# A nanobody against a PH domain surface: reading the interface

One aspartate stands out on this surface: it is the only acidic residue in the site, set in a strand among greasy neighbors, with a cluster of lysines and arginines close by. A binder here has to satisfy that lone negative charge and the positive ones around it. The target is a PH domain-containing protein from jawed vertebrates (Gnathostomata), and the binder is a nanobody. Every structure and every effect on binding described here was computed by a prediction model; none was measured in a laboratory.

Target sequence: MVVASDISRCPNTPWPTCRGYLHKRTHSGFVKGWRKRWFVLKHDGFLLYYKHRKDEGKWPPLDMIKLEGAEVDIDNSLGKPFVFNCMPQSGSRILCLCATSNQEMKRWLEAMQRAARPVHQNHVWEDATVHNSSLPPLAIKHPECLGLLHQLERSTDVWIQHYCILKDGCLYFYASIRSTQASGGLYLQGYSVSEQTHGFEQPVIELKPSSEEFKTFYFCAENKTENQRWIAALKTSIKKWLPLDQAIQEFMSRPLEETRM

Starting nanobody: DVQLVESGGGVVQPGGSLRLSCVASGYTVSDYINGWYRQAPGKEREKVAHITPSGSTYYADSAKGRFTISRDESKNTVYLQMNSLRPEDTAAYYCRAFDPDIFEDYWGQGTLVTVSS

Predicted structure:
Amino acid sequence: MVVASDISRCPNTPWPTCRGYLHKRTHSGFVKGWRKRWFVLKHDGFLLYYKHRKDEGKWPPLDMIKLEGAEVDIDNSLGKPFVFNCMPQSGSRILCLCATSNQEMKRWLEAMQRAARPVHQNHVWEDATVHNSSLPPLAIKHPECLGLLHQLERSTDVWIQHYCILKDGCLYFYASIRSTQASGGLYLQGYSVSEQTHGFEQPVIELKPSSEEFKTFYFCAENKTENQRWIAALKTSIKKWLPLDQAIQEFMSRPLEETRM
Amino acid sequence: DVQLVESGGGVVQPGGSLRLSCVASGYTVSDYINGWYRQAPGKEREKVAHITPSGSTYYADSAKGRFTISRDESKNTVYLQMNSLRPEDTAAYYCRAFDPDIFEDYWGQGTLVTVSS
């Protein structure tokens, strides 16, 4: 017997994420201009940027800007379209950015303005999760993964079927595809996913929490191919929630570039 | 154009403190990534700390909790406050400025720190 209360206790949810190339106006030295940079807005409200997309995960970011309290507004003063500025609360230098289209500018502006004015981190994610859980499965747009999973309750060896939707770091459980609302949900922040074969009749997906307060979950998809599809999707979703301190330590332990002597 | 001048090194007993200064000219300290590196006799140069244009700070494991990097924009100066010094901290300390827009760097000539009884 698995109920929503067994699977719905989640840690605090972060702010929205956003990734993409933007042109950044230079502030350094004697050279003025626009430089293409890979920008990443993290769930904790920090904006990072790199020289190239491939540098994310390999090298320290060129800078990391705290957006809480910042002002983010469109800038029409330069005669260039799709320009917007970020003025950090710290008084740091204004970050002047240019998108490639009005749609991209609005996407970044909305994400950054929300990060700049967080109401409450738990409140924002609680509201989004409550909203999504009140929808039928097919009303959730652009799910990261969907399908049937059988959950194993290890204490009873009972398998329970769920129709599952993975969206924005939350795994939603439905009794069937025809349900009018979710029976529960699981925030993936702090979970690790692996395939386990030892001690089971078949390969299972293990979702293991970082805290002893939370339950370990075991799932099995329809077949091995579906297991691997779910594992890949869950791993991708979980990586979005990597704590900022860990991410910074991994990235900033490397030099920015090798110095010439 | 860009010049970095370190000062504040010296001889200090274990457990003591020193504050290194790096006076910059030819650029504004808040536009560059500024850092401190050190090289002990017979060792390779290693990063100690850096501060980004936004003011974010990063420290080597050997420096965490004991050293603090900071800057003063009005004096165009970068500092390294070193507390609880150990003999292992004995090294030449170098200031580095890195332009993240064009990927050029600049180094000071260094200041010597000796920690001994």
């Amino acid at each position: 017997m698995v109920v929503a209360s067994d699977i719905s206790r989640c840690p605090n949810t972060p702010w929205p994420t956003c990734r993409g190339y933007l042109h950044k106006r230079t502030h350094s030295g004697f050279v003025k201009g626009w430089r293409k940079r890979w920008f990443v807005l993290k769930h904790d409200g920090f904006l990072l940027y790199y020289k190239h997309r491939k540098d994310e995960g390999k090298w320290p970011p060129l800078d990391m800007i705290k957006l809480e309290g910042a002002e983010v507004d469109i800038d029409n003063s330069l005669g260039k379209p799709f320009v917007f500025n970020c003025m950090p609360q710290s008084g740091s230098r204004i970050l002047c950015l240019c998108a490639t289209s009005n749609q991209e500018m609005k996407r970044w502006l909305e994400a950054m303005q929300r990060a700049a004015r967080p109401v409450h981190q738990n409140h924002v994610w609680e509201d989004a999760t409550v909203h999504n859980s009140s929808l039928p499965p097919l009303a959730i747009k652009h799910p990261e993964c969907l399908g049937l999973l059988h959950q194993l309750e290890r204490s009873t060896d009972v398998w329970i079927q769920h129709y599952c939707i993975l969206k924005d770091g939350c795994l939603y459980f439905y009794a069937s595809i025809r349900s009018t609302q979710a029976s529960g949900g699981l925030y993936l922040q702090g979970y690790s996913v692996s395939e386990q074969t030892h001690g089971f009749e078949q390969p299972v997906i293990e979702l293991k929490p970082s805290s002893e307060e939370f339950k370990t979950f075991y799932f099995c998809a329809e077949n091995k191919t579906e297991n691997q599809r779910w594992i890949a999707a869950l791993k991708t979703s979980i990586k979005k929630w990597l704590p900022l301190d860990q991410a910074i330590q991994e990235f900033m332990s490397r030099p920015l570039e090798e110095t010439r002597m | 154009d860009v010049q970095l001048v370190e000062s504040g090194g010296g001889v200090v007993q274990p457990g003591g403190s020193l504050r290194l200064s790096c006076v910059a000219s030819g650029y504004t300290v808040s536009d560059y990534i500024n850092g401190w590196y050190r090289q002990a006799p017979g060792k390779e140069r290693e990063k100690v700390a850096h501060i980004t244009p936004s003011g974010s700070t990063y420290y080597a494991d050997s420096a965490k909790g004991r050293f603090t990097i900071s800057r003063d924009e009005s004096k165009n100066t970068v500092y390294l406050q070193m507390n609880s010094l150990r003999p292992e901290d004995t090294a030449a300390y170098y200031c580095r400025a890195f332009d993240p827009d064009i990927f050029e760097d600049y180094w000071g000539q260094g200041t010597l720190v000796t920690v001994s009884s």

Residues are numbered sequentially along each chain, not by an antibody scheme. The aspartate is the target's D63, flanked by L62, M64 and I65. The basic cluster includes the target's K24, R35 and R37, with R93 and K51 also in the site. In the starting model, the binder's CDR2 lay along the D63 strand, while D101 in CDR3 reached the basic cluster. I33 in CDR1 and P100 and F103 in CDR3 covered the target's L62, and D31 in CDR1 paired with R93.

## The D63 strand and the basic cluster

The first design carried P53T, in CDR2. Versus the parent sequence, here the starting nanobody, the P53T variant was probably a far weaker binder. P53 had packed against the target's D63. With T53 the model settled on no dependable pose, so no new contacts could be read. A plausible reason is that threonine swapped a nonpolar surface for a polar one. The starting sequence remained the parent.

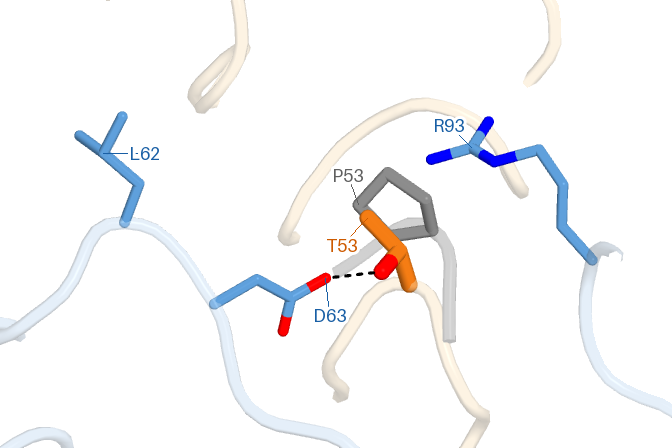
Close-up of P53T, with the old side chain in gray, the new one in orange and the target's L62, D63 and R93 in blue. Dashes in these pictures mark polar contacts in a single prediction; a bond that most other predictions lack is treated as absent in the text.

The next mutation was D99Y, in CDR3. The binder bearing it was predicted to stick to the target much worse than the parent sequence did. D99 had made no steady contact, and Y99 came without a trustworthy pose, so the contacts do not explain the drop. One inference is that losing a negative charge hurt next to so basic a surface. The parent was unchanged.

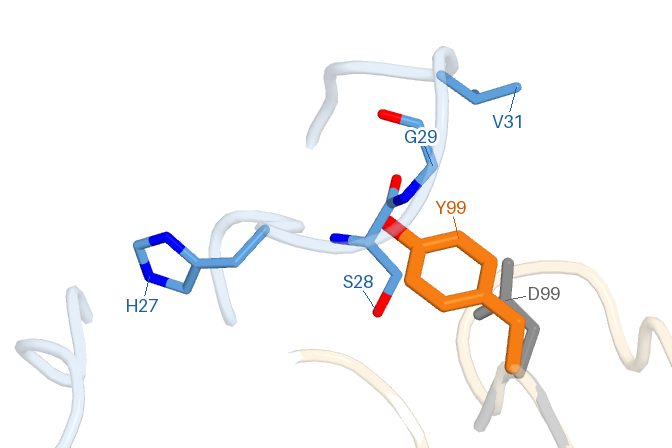
Close-up of D99Y, laid onto the earlier design's pose, near the target's H27, S28, G29 and V31.

D101E kept the charge in CDR3 but lengthened the side chain. If I had to sum up its predicted effect in a word, it would be worse, and by a wide margin. D101 had been the busiest residue in the loop: a salt bridge with the target's K24, packing on T26, a side-chain hydrogen bond to the backbone of H27, and hydrogen bonds from its own backbone to R35 and R37. With E101, no pose was reliable enough to show which of these survived. Since the charge was the same, the extra length was probably the problem. The starting sequence stayed in place.

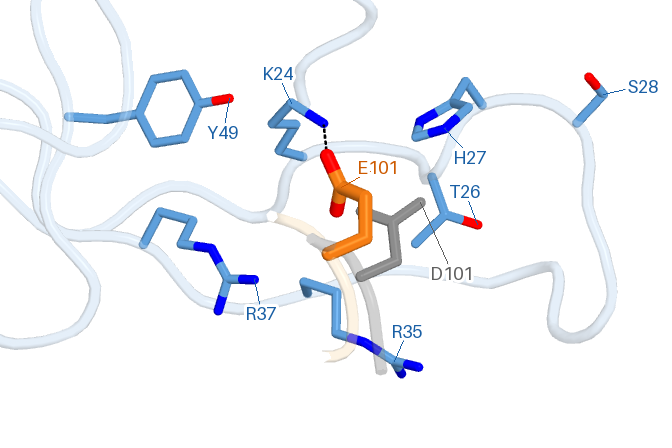
Close-up of D101E, near the target's K24, T26, H27, S28, R35, R37 and Y49.

## The L62 contact and the neighboring loops

I33N changed CDR1. Versus the parent sequence, this variant was probably the weaker binder, by a clear but not extreme margin. I33 had packed on the target's L62; N33 gave no pose firm enough to interpret. A polar amide is likely a poor substitute for a greasy side chain facing leucine. The mutation was not kept.

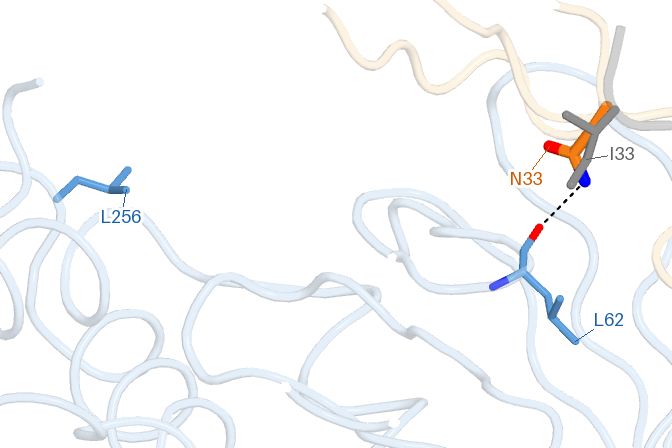
Close-up of I33N, near the target's L62 and L256.

Two mutations then came together: S56A in CDR2 plus D105R in CDR3. The binder bearing S56A + D105R was predicted to stick to the target better than the parent sequence did. S56 had packed on the target's M64 and hydrogen-bonded to its backbone; A56 kept the packing and lost the hydrogen bond. Neither D105 nor R105 made a steady contact. The contacts therefore show a loss but not the source of the gain, and the credit cannot be divided between the two. The pair became the new parent sequence.

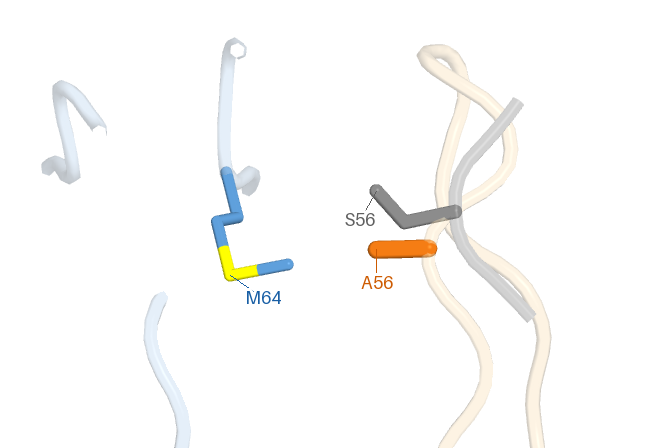
Close-up of S56A, from the S56A + D105R design, near the target's M64.

I102L, also in CDR3, was built on that pair. In a word, its predicted effect was better. I102 had only grazed the target's R35, and L102 did little more, brushing S28 as well as R35. The clearer changes were next door: D99 gained a hydrogen bond to the target's S28, and P100 now packed on L62. As leucine and isoleucine are alike in size and greasiness, the benefit probably came through these neighbors. L102 was carried forward.

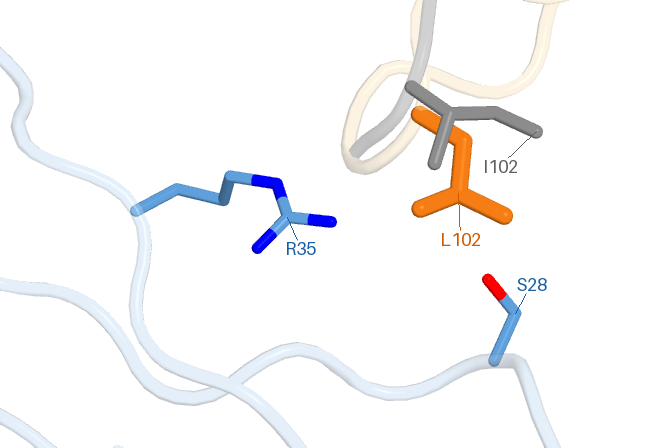
Close-up of I102L, near the target's S28 and R35.

## Back along the strand and into CDR3

S54G + A56S altered two CDR2 positions at once. Versus the parent sequence, the double variant was probably the weaker binder. S54 had used its side chain to hydrogen-bond to the target's D63 and to the backbone of M64, while its own backbone also bonded to D63. G54 kept only the backbone bond, as expected of a residue with no side chain. S56 still packed on M64, as A56 had. Lost hydrogen bonds fit the result, but the two mutations were not tested apart. The parent stayed as it was.

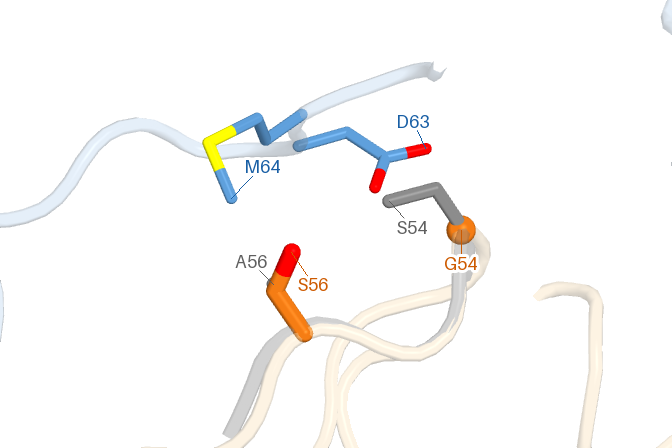
Close-up of S54G + A56S, with the old binder laid onto the new pose, near the target's D63 and M64.

D101E was then tried again, in the improved background. The binder bearing it was predicted to stick to the target far worse than the parent sequence did. This time a pose could be read. E101 held the salt bridge with the target's K24, added one with R37, and still packed on T26. Missing were the side-chain bond to the backbone of H27 and the backbone bonds to R35 and R37. D99 also lost its bond to S28, and P100 its packing on L62. The longer acid seems to have kept the charge pairing at the expense of the surrounding network. D101 was retained.

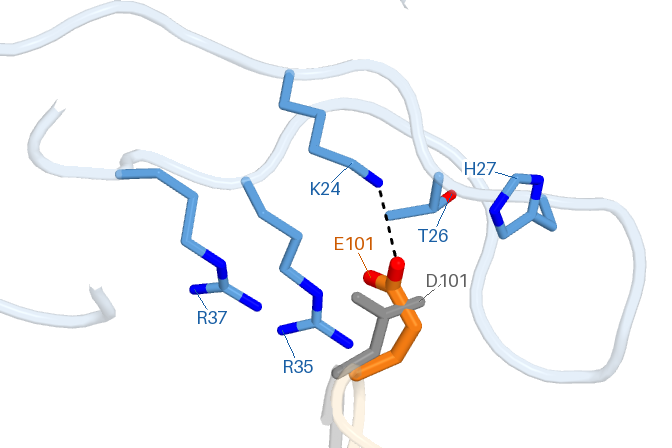
Close-up of D101E in the later background, with the old binder laid onto the new pose, near the target's K24, T26, H27, R35 and R37.

D99T followed. Summed up in a word, the prediction was worse, again by a large margin. D99 had been hydrogen-bonded to the target's S28; T99 yielded no pose that could be trusted. Threonine can still hydrogen-bond but carries no charge, so the missing negative charge is the likelier cause, in line with D99Y. The parent kept its aspartate.

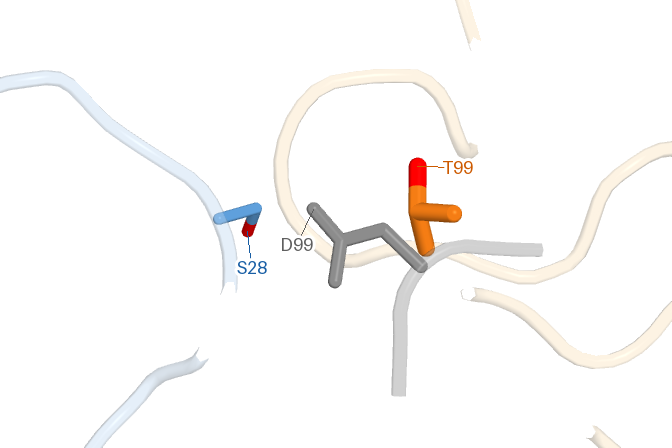
Close-up of D99T, laid onto the earlier design's pose, near the target's S28.

## The proline edge and the D63 strand

Y58F removed a hydroxyl at the end of CDR2. Versus the parent sequence, the Y58F variant was probably the stronger binder. Y58 had packed on the target's P60; F58 packed on P61 instead, and S54 gained packing on I65. The tyrosine had shown no hydrogen bond here, so a plain aromatic ring may simply suit the prolines better. F58 joined the parent sequence.

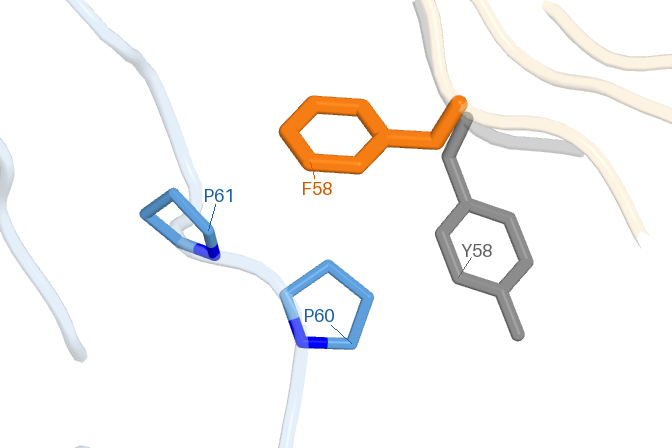
Close-up of Y58F, near the target's P60 and P61.

P53N returned to the proline in CDR2. The binder bearing it was predicted to stick to the target worse than the parent sequence did. P53 had packed on the target's D63 and R93, and N53 made only slight contact with either. S54 gained a hydrogen bond to the backbone of M64 but lost its packing on I65. As with threonine, a polar side chain appears to be a poor replacement for proline. P53 stayed.

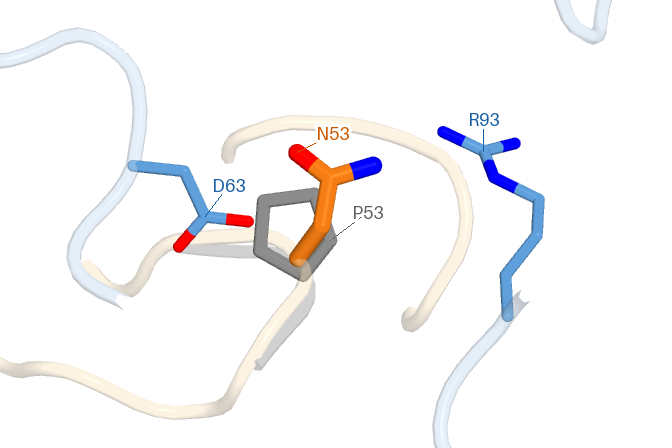
Close-up of P53N, with the old binder laid onto the new pose, near the target's D63 and R93.

S54D put an acid in CDR2. In a word, it was predicted to be worse, and heavily so. S54 had hydrogen-bonded to the target's D63 through both side chain and backbone and had packed on I65. D54 produced no pose worth reading. Two negative charges facing each other would be expected to repel. The serine was kept.

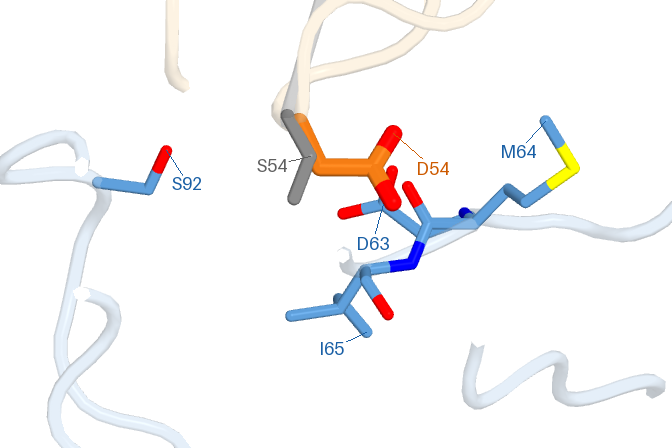
Close-up of S54D, laid onto the earlier design's pose, near the target's D63, M64, I65 and S92.

## The CDR3 anchor and its base

D101W replaced the acid with a large aromatic. Versus the parent sequence, it was probably a much weaker binder. D101 had by then also hydrogen-bonded to the backbone of the target's S28, on top of its links to K24, T26, H27, R35 and R37. W101 left no confident arrangement to examine. Tryptophan has no negative charge to offer K24, which probably accounts for much of the loss. The parent did not change.

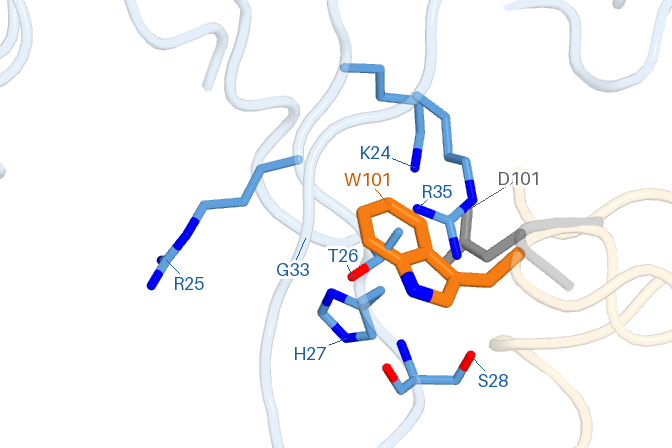
Close-up of D101W, laid onto the earlier design's pose, near the target's K24, R25, T26, H27, S28, G33 and R35.

F98S changed the base of CDR3. The binder bearing it was predicted to stick to the target worse than the parent sequence did. F98 had just grazed the target's L62, and S98 made no steady contact. F103 gained packing on R37, while S54 lost its packing on I65. The loss of a large nonpolar side chain may matter more than so light a contact suggests. F98 was kept.

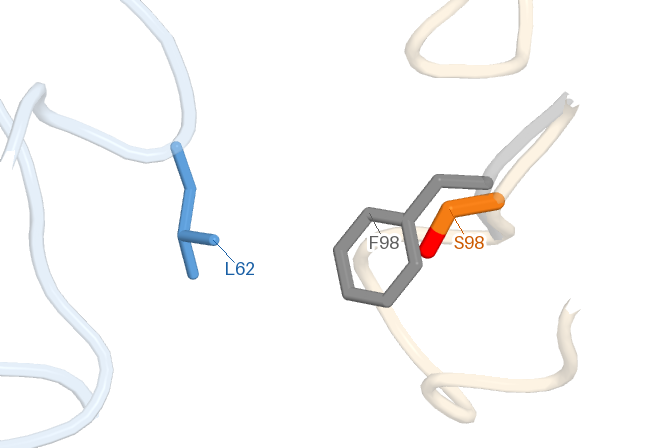
Close-up of F98S, near the target's L62.

## The resulting design

The best design overall was the parent with Y58F, which also carried S56A, D105R and I102L. It was predicted to bind far better than the starting nanobody, though its modelled interface is only moderately confident.

Final nanobody: DVQLVESGGGVVQPGGSLRLSCVASGYTVSDYINGWYRQAPGKEREKVAHITPSGATFYADSAKGRFTISRDESKNTVYLQMNSLRPEDTAAYYCRAFDPDLFERYWGQGTLVTVSS

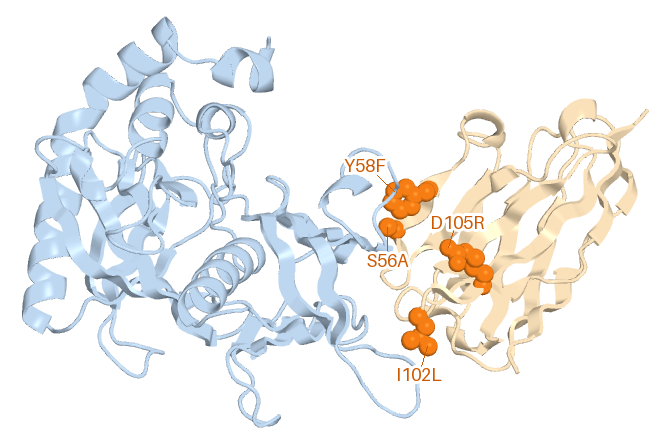
The whole final complex, with the target in pale blue, the binder in pale orange and the side chains that differ from the start as orange spheres.

## What this target wants from a binder

The predictions favor an aspartate at binder position 101, facing the target's K24, R35 and R37; neither a longer acid nor a bulky aromatic replaced it. They also favor aspartate at 99, where both uncharged substitutes fared badly.

Along the D63 strand, they favor proline at 53 over polar residues, and a small, uncharged hydrogen-bonding serine at 54. An acid there should be avoided, while the case against glycine is weaker because it was tested alongside A56S. Alanine at 56 and arginine at 105 came in together, so their separate value is unknown.

Around the greasy patches, the predictions favor isoleucine at 33 against L62, phenylalanine at 58 against the prolines, leucine at 102, and phenylalanine at 98. Polar replacements at 33 and 98 are best avoided.